Designing a nanobody against a PadR family regulator

The target is a PadR family transcriptional regulator from Actinomycetes, possibly a single domain of it: MADDELPTEWLRAVLPLAVLSAVAEEETYGYAVAQRLQTAGLGAVKGGTLYPVLNRLEADGLLTSSWREGVGGPGRKFFAATDAGRDHLQRRAAAWHTFTERAAGLFPSPRSTR

The starting nanobody, numbered sequentially along its chain, is: QVQLVESGGGLVQAGGSLRLSCAASGRLSSVDEMGWFRQAPGKEREFVAVVNLRGGKTDYAHSVKGRFTISRDNAKNTVYLQMNSLKPEDTAVYYCAVVVYDDEEDQKQYWGQGTQVTVSS

Co-folded model of the target and the binder:
Amino acid sequence: MADDELPTEWLRAVLPLAVLSAVAEEETYGYAVAQRLQTAGLGAVKGGTLYPVLNRLEADGLLTSSWREGVGGPGRKFFAATDAGRDHLQRRAAAWHTFTERAAGLFPSPRSTR
Amino acid sequence: QVQLVESGGGLVQAGGSLRLSCAASGRLSSVDEMGWFRQAPGKEREFVAVVNLRGGKTDYAHSVKGRFTISRDNAKNTVYLQMNSLKPEDTAVYYCAVVVYDDEEDQKQYWGQGTQVTVSS
Repeated sequence: MADDELPTEWLRAVLPLAVLSAVAEEETYGYAVAQRLQTAGLGAVKGGTLYPVLNRLEADGLLTSSWREGVGGPGRKFFAATDAGRDHLQRRAAAWHTFTERAAGLFPSPRSTR
Repeated sequence: QVQLVESGGGLVQAGGSLRLSCAASGRLSSVDEMGWFRQAPGKEREFVAVVNLRGGKTDYAHSVKGRFTISRDNAKNTVYLQMNSLKPEDTAVYYCAVVVYDDEEDQKQYWGQGTQVTVSS
């Protein structure tokens, strides 16, 4: 149970890439991104955390946003990945896999629990 | 904890113009966007125009694009909606709103009391 709670500094380090990945999979809105991350096991993303990341990614040209008229509601802001965002995701995801493999090579091997 | 005061509504003939104003006060430090929504009798409230307070980006509903312009003053606490080429279907109560994204329940909008715009044919 304690291992179900990831260190917060690890979440902060991966969050921009995880958010970009969620948006690149399907254009979406912020609440849906938060739910996607929780389903992936990254824990609940607290208020005041997600939207600064989304805004930074947009400022970097990796996402775009636009307001959409809502079905049965007043409308909401959607985010979509740019071509630069999808390219960035590919490169950074590959680098992340390499980084984690190299770092884990320095760690003691985890034992399986019975 | 945000107060919004709209003004500028009224009766106008089709083809005419109106300018709405919204003054915001209260806890504004977390406000991400400001905008205008409207609700016609028997219809749901709908997005009209928003402006992002960080970068100045604007978005408009399809039905008003090209006719309406949202703007803000340098104080960042007041927004305007310039409505040109008004049509009878623009008749509605217009609400000023602030949009906050810090809430985990998706975006939150805080609404003013509304100002009536009536466009006669």

Nothing here rests on measurement; every structure and outcome is a computed prediction.

Does Q109F strengthen the nanobody's binding to the target? Yes, it is predicted to. Q109, in CDR3, only grazes the target's W67, P74 and G75, whereas phenylalanine rests against W67 and P74. A nonpolar side chain probably suits those two rings better than an amide does. This design becomes the parent sequence, the basis for further replacements and comparisons.

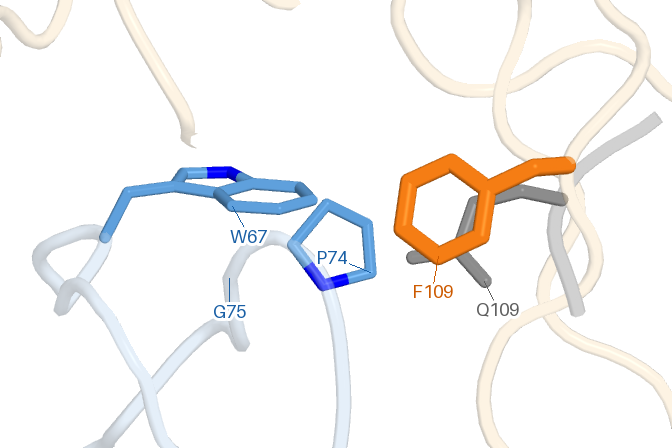
Q109F beside W67, P74 and G75, with the old side chain in gray, the new one in orange and target residues in blue. The close-ups each come from a single predicted structure, whose polar contacts are dashed; only those that persist from model to model count as bonds in the text.

Would you keep or drop a design with E33D, R54F and G55N? Keep it; predicted binding improves. In CDR1, D33 retains a salt bridge to the target's K77 but loses a hydrogen bond to W67. In CDR2, F54 lies against the target's N55 and R56, where arginine made little contact, and the binder's new N55 hydrogen-bonds to the target's E58. The credit cannot be divided, and all three join the parent sequence.

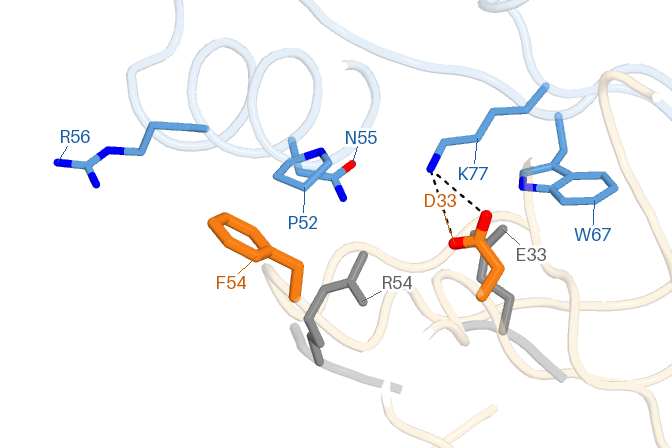
E33D and R54F with the target's N55, R56, W67 and K77.

Should V50Y be avoided? Not necessarily; it is neutral in the model. This CDR2 valine touches the target's W67. Tyrosine does too, while also reaching K77 and hydrogen-bonding to S65. However, the binder's D33 and D59 lose contact with W67, which may cancel the gain. Valine stays.

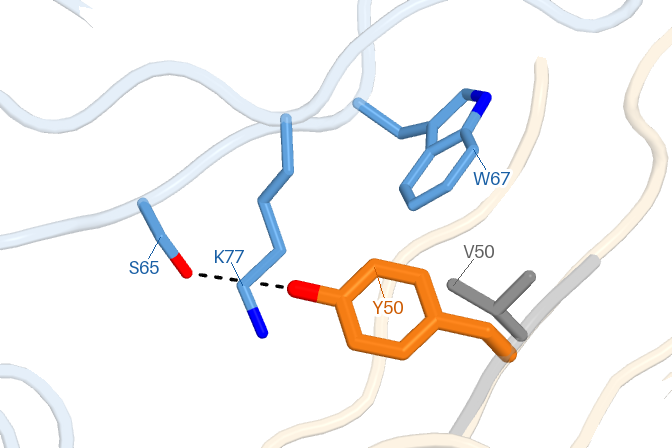
V50Y with the target's S65, W67 and K77.

Does N55D in the binder strengthen binding? No, predicted binding gets weaker. The asparagine hydrogen-bonds to the target's E58, while aspartate puts a negative charge beside that negative glutamate. Repulsion is the likely cause, and asparagine stays.

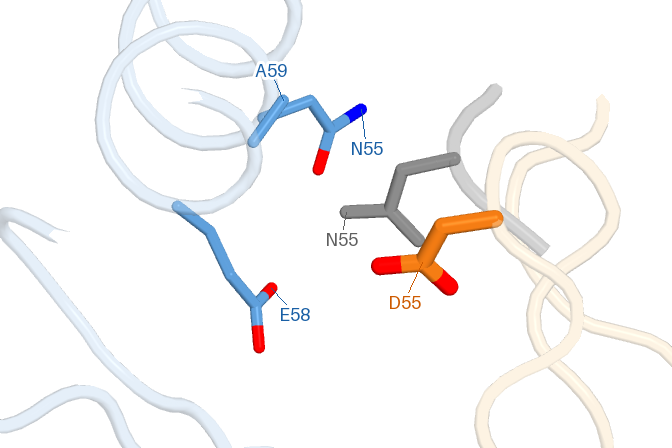
The binder's N55D with the target's N55, E58 and A59.

Would you keep or drop the pair N52L and F54S in CDR2? Drop it; modelled binding suffers badly. Leucine, like the asparagine before it, hardly reaches the target. Serine hydrogen-bonds to the target's E58 but gives up phenylalanine's contact with R56. The nanobody shifts, and its framework residues F37 and F47 lose their contacts with the target's P74. Either replacement could be responsible.

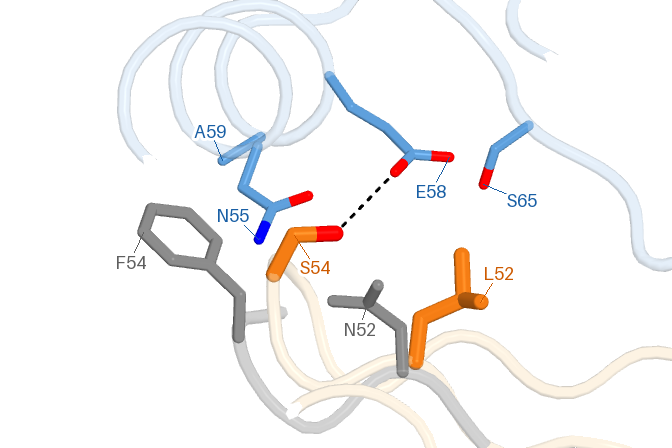
N52L and F54S near the target's N55, E58, A59 and S65, with the old binder laid onto the new pose.

Should N52R be avoided? Yes, predicted binding drops sharply. Unlike the loosely engaged asparagine, arginine forms a salt bridge with the target's E58 and hydrogen bonds with S65. But the pose moves again, breaking the same framework contacts with P74 and the bond from the binder's N55 to E58. Attractive local contacts apparently cannot pay for disturbing the wider interface.

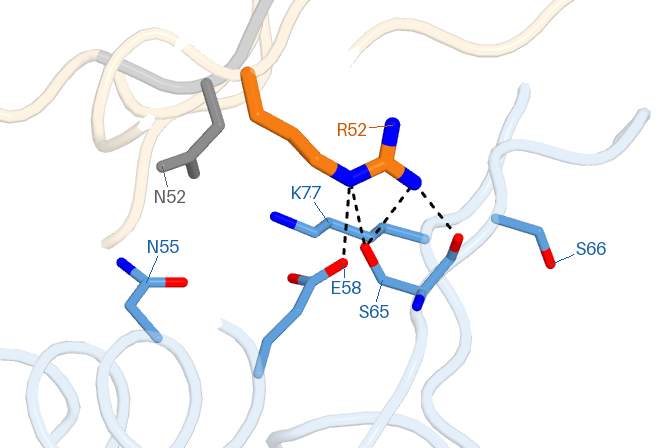
N52R with the target's E58, S65 and K77.

Do D33P, V99S and Y101R together strengthen binding? No, the prediction is far weaker. In the parent sequence, D33 pairs with the target's K77, D33 and V99 touch W67, and Y101 in CDR3 meets Y51. The design removes an acid and two ring-facing side chains at once. No reliable pose emerges, so the new contacts are unknown, and the design is set aside.

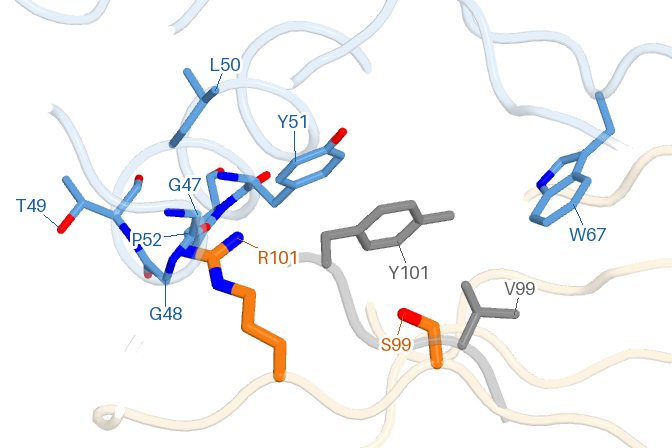
V99S and Y101R near the target's Y51 and W67, with the variant laid onto the parent's pose.

Would you keep or drop V50N with Q107Y? Drop it; binding is expected to suffer. N50 still touches the target's W67, though with a more polar group. In CDR3, Q107 hydrogen-bonds to the target backbone at G75 and K77, and tyrosine trades these bonds for contact with Y51, K77 and F79. The pose shifts and framework contacts with P74 go, which may explain the loss.

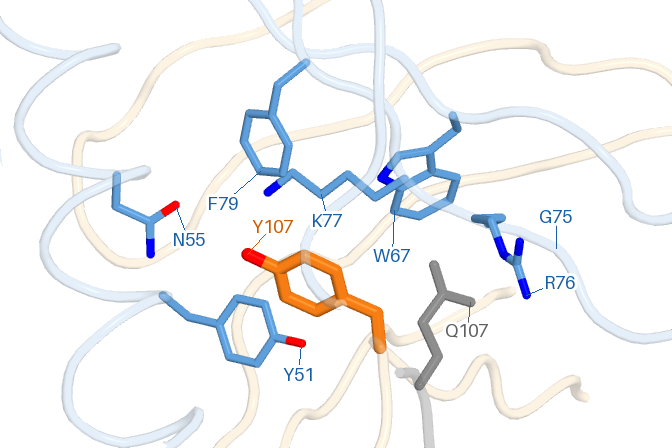
Q107Y with the target's Y51, G75, K77 and F79.

Should V31N be avoided? No, it boosts predicted binding. This CDR1 valine has no lasting contact, but asparagine sits against the target's P52 and hydrogen-bonds to its N55. A small polar group seems to suit this helix surface, even though the binder's D32 loses its links to the target's N55 and K77. N31 enters the parent sequence.

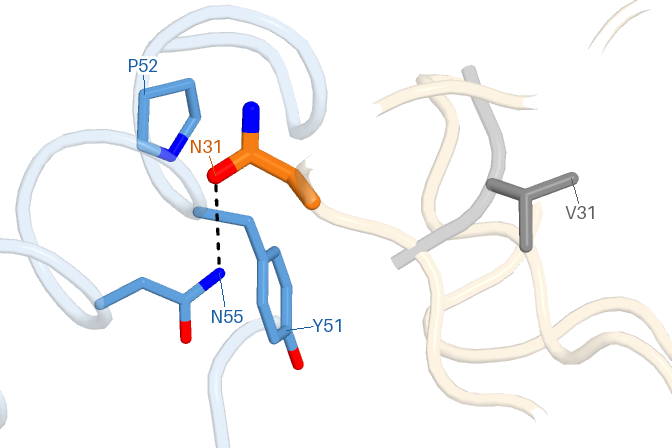
V31N with the target's Y51, P52 and N55, with the old binder laid onto the new pose.

Does Q107E strengthen binding? No, computed binding stays about the same. Glutamine's hydrogen bonds to the target backbone at G75 and K77 give way to a salt bridge with R76. This looks like an even exchange of polar contacts, and the parent sequence keeps glutamine.

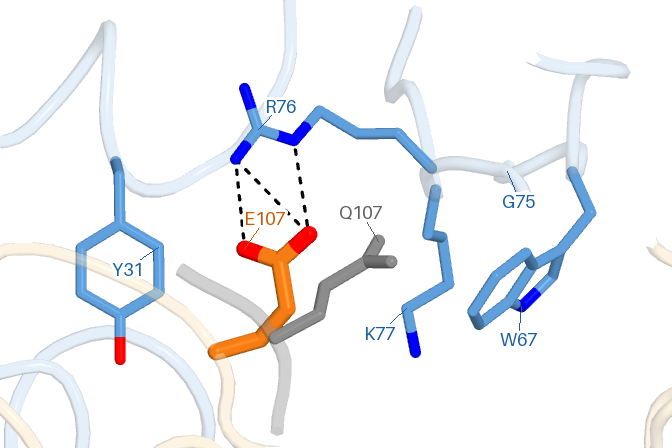
Q107E with the target's G75, R76 and K77.

Would you keep or drop the binder combination N55L, D103E and D106N? Either way; predicted binding hardly shifts. L55 swaps hydrogen bonds for contact with the target's E58 and A59. In CDR3, E103 loses aspartate's hold on the target's K46 and G47, while N106 gives up a salt bridge to R76 but stays against Y31 and bonded to Y51. The contacts do not explain why these losses cost so little. None of the three is carried forward.

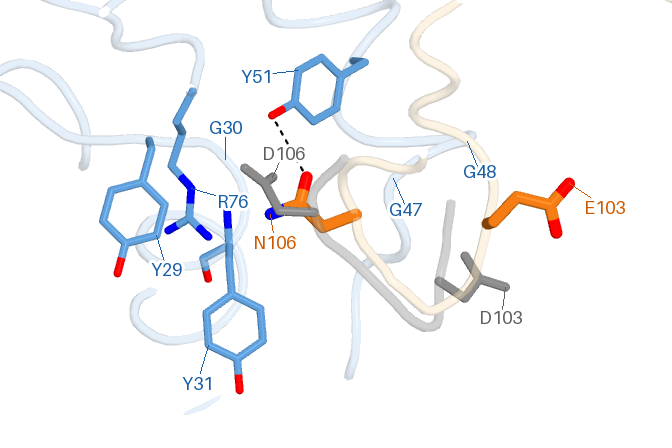
D103E and D106N with the target's Y31, G47, Y51 and R76.

Should L28I with N52F be avoided? No, the pair boosts modelled binding. Neither residue at position 28 in CDR1 makes steady contact. F52, however, settles against the target's S66, W67 and K77, where asparagine was largely idle. A flat ring may fit here in a way that leucine and arginine do not, although F52 is not tested alone. Both replacements join the parent sequence.

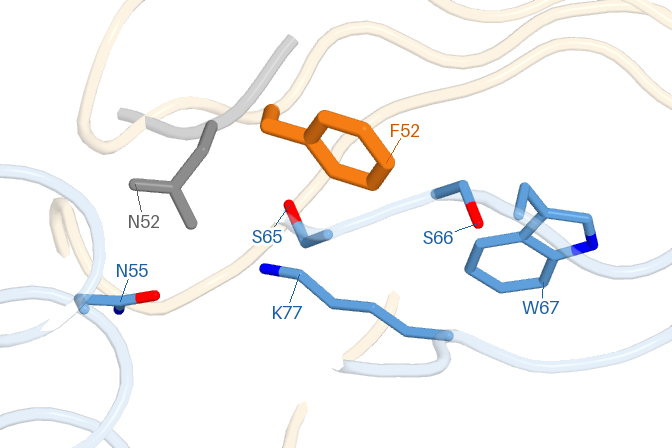
N52F with the target's S66, W67 and K77.

Do D103Q and F109L strengthen binding? No, the prediction is about the same. Q103 loses aspartate's hydrogen bonds to the target backbone at G47 and G48. L109 stays nonpolar but only brushes P74, where phenylalanine meets both P74 and W67. The thinner contacts do not account for the level result, and the parent sequence stands.

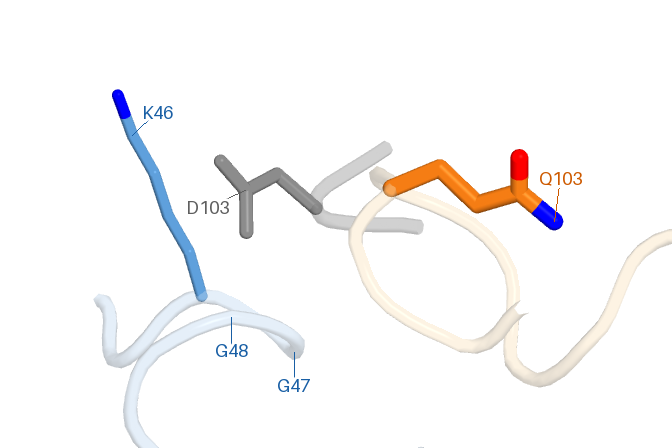
D103Q with the target's K46, G47 and G48.

Would you keep or drop D103R? Either way; expected binding barely moves. Arginine still touches the target's K46 but loses the backbone bonds to G47 and G48. Since even a charge reversal is tolerated, position 103 probably contributes little. Aspartate remains.

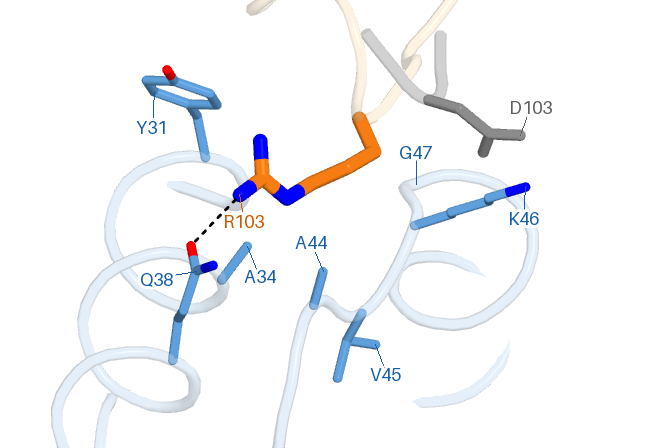
D103R with the target's K46 and G47.

Should N31D with F54R be avoided? Yes, predicted binding drops. D31 keeps the hydrogen bond to the target's N55 but loses contact with P52. R54 touches the target's N55, as phenylalanine does, but brings a positive charge near the target's R56. Either change could matter, and neither is kept.

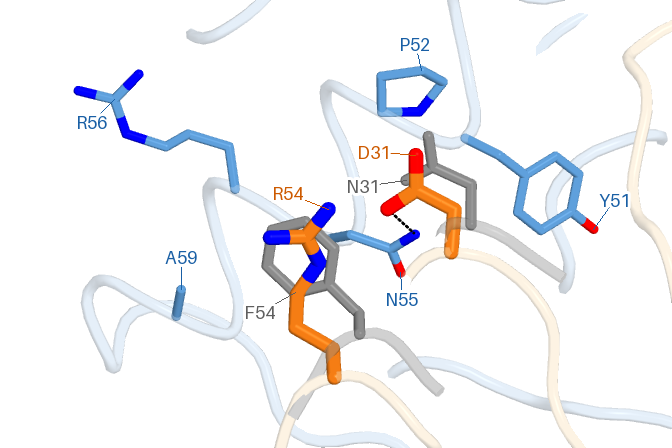
N31D and F54R with the target's P52, N55 and R56.

Do N55G and Y101Q in the binder strengthen binding? No, modelled binding gets much weaker. The binder's N55 only skims the target's E58 in this parent sequence, so glycine removes little direct contact. Q101 touches the target's Y51 but, unlike tyrosine, misses K77. The pose shifts and the binder's N31 loses its contacts. The missing ring is a plausible cause, though glycine could also loosen CDR2.

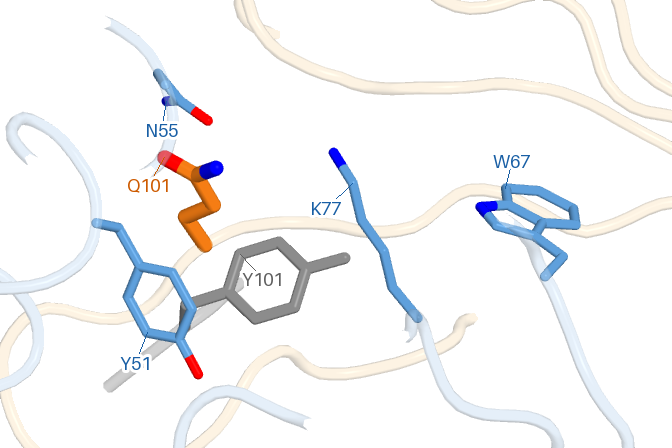
Y101Q with the target's Y51 and K77.

Would you keep or drop F54T, K57Y and Y101I together? Drop them; predicted binding suffers heavily. T54 still touches the target's N55, and I101 meets G47 and Y51 but not K77. In CDR2, K57 has a salt bridge to the target's E58 and hydrogen bonds to T64 and S65, all of which vanish with tyrosine. Losing that network may well hurt, but two aromatic rings go with it.

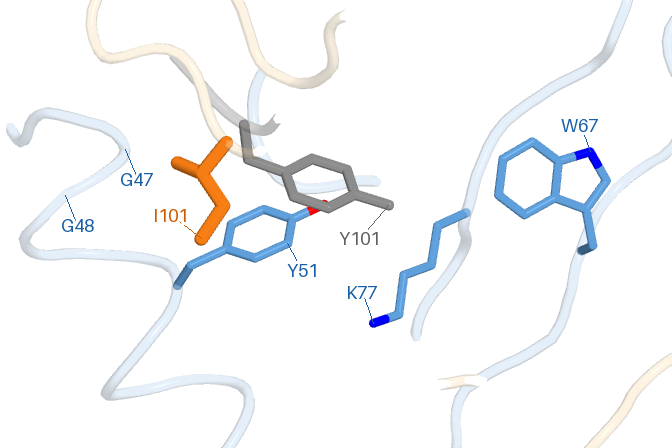
Y101I with the target's G47, Y51 and K77.

Should the binder combination N55R, K57R and Q107G be avoided? Not necessarily; it is predicted to be neutral. R55 reaches the target's A59, and R57 preserves lysine's links to E58 and S65. G107 gives up glutamine's contacts, while the binder's Y101 and D102 gain backbone bonds to the target's G48, perhaps in compensation. The parent sequence is unchanged.

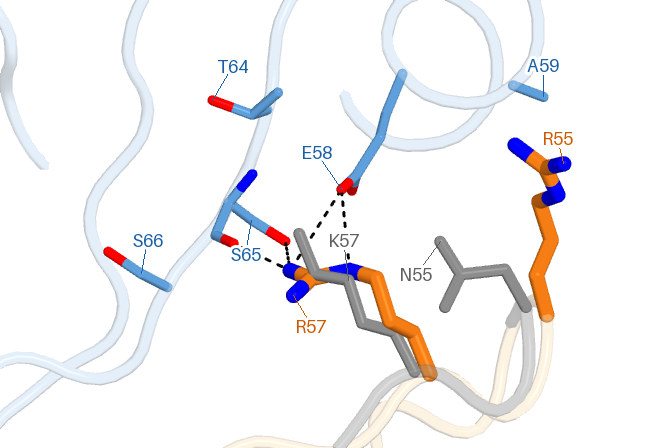
The binder's N55R and K57R with the target's E58, A59 and S65.

Do D59L, D106P and F109D strengthen binding? No, computed binding is far weaker. L59, in CDR2, still touches the target's W67 but loses a hydrogen bond to its backbone. P106 stays against the target's Y31 yet forfeits aspartate's bonds to Y31, Y51 and R76. D109 brings a charge to the target's P74 and loses W67. All three plausibly contribute, and none is kept.

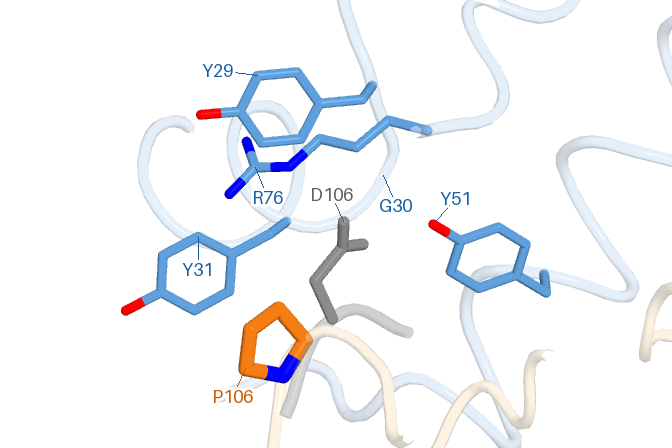
D106P with the target's Y31, Y51 and R76.

The best design overall carries L28I, V31N, E33D, N52F, R54F, G55N and Q109F. It is predicted to bind far better than the starting nanobody, with a confidently modelled interface.

Its sequence is: QVQLVESGGGLVQAGGSLRLSCAASGRISSNDDMGWFRQAPGKEREFVAVVFLFNGKTDYAHSVKGRFTISRDNAKNTVYLQMNSLKPEDTAVYYCAVVVYDDEEDQKFYWGQGTQVTVSS

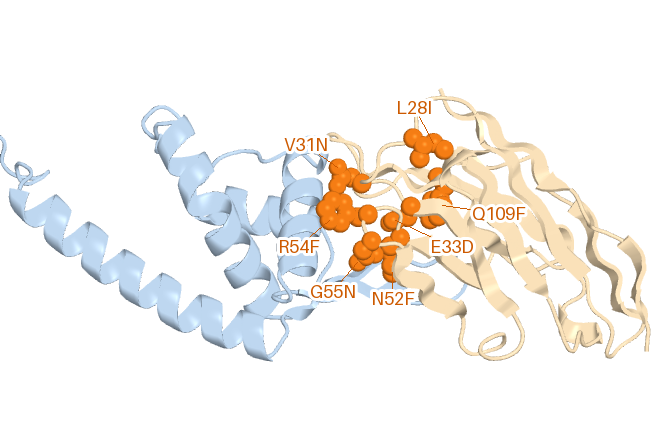
The final complex, with the target in pale blue, the binder in pale orange and side chains that differ from the start as orange spheres.

The predictions favor a binder that surrounds the target's W67 with nonpolar side chains, here F37, F47, V50, F52, V99 and F109, and keeps F37 against the target's P74. They also favor a small neutral amide at binder position 31 for the target's P52 and N55, an acid at 33 for K77, and a positive side chain at 57 for E58. Aromatic rings at 54 and 101 and a hydrogen-bonding residue at 106 look worth preserving, although that evidence comes from combined replacements. Positions 103 and 107 appear more forgiving. The things to avoid are a negative charge at 55 beside the target's E58, arginine at 52, and replacements that gain local contacts while pulling the framework away from P74.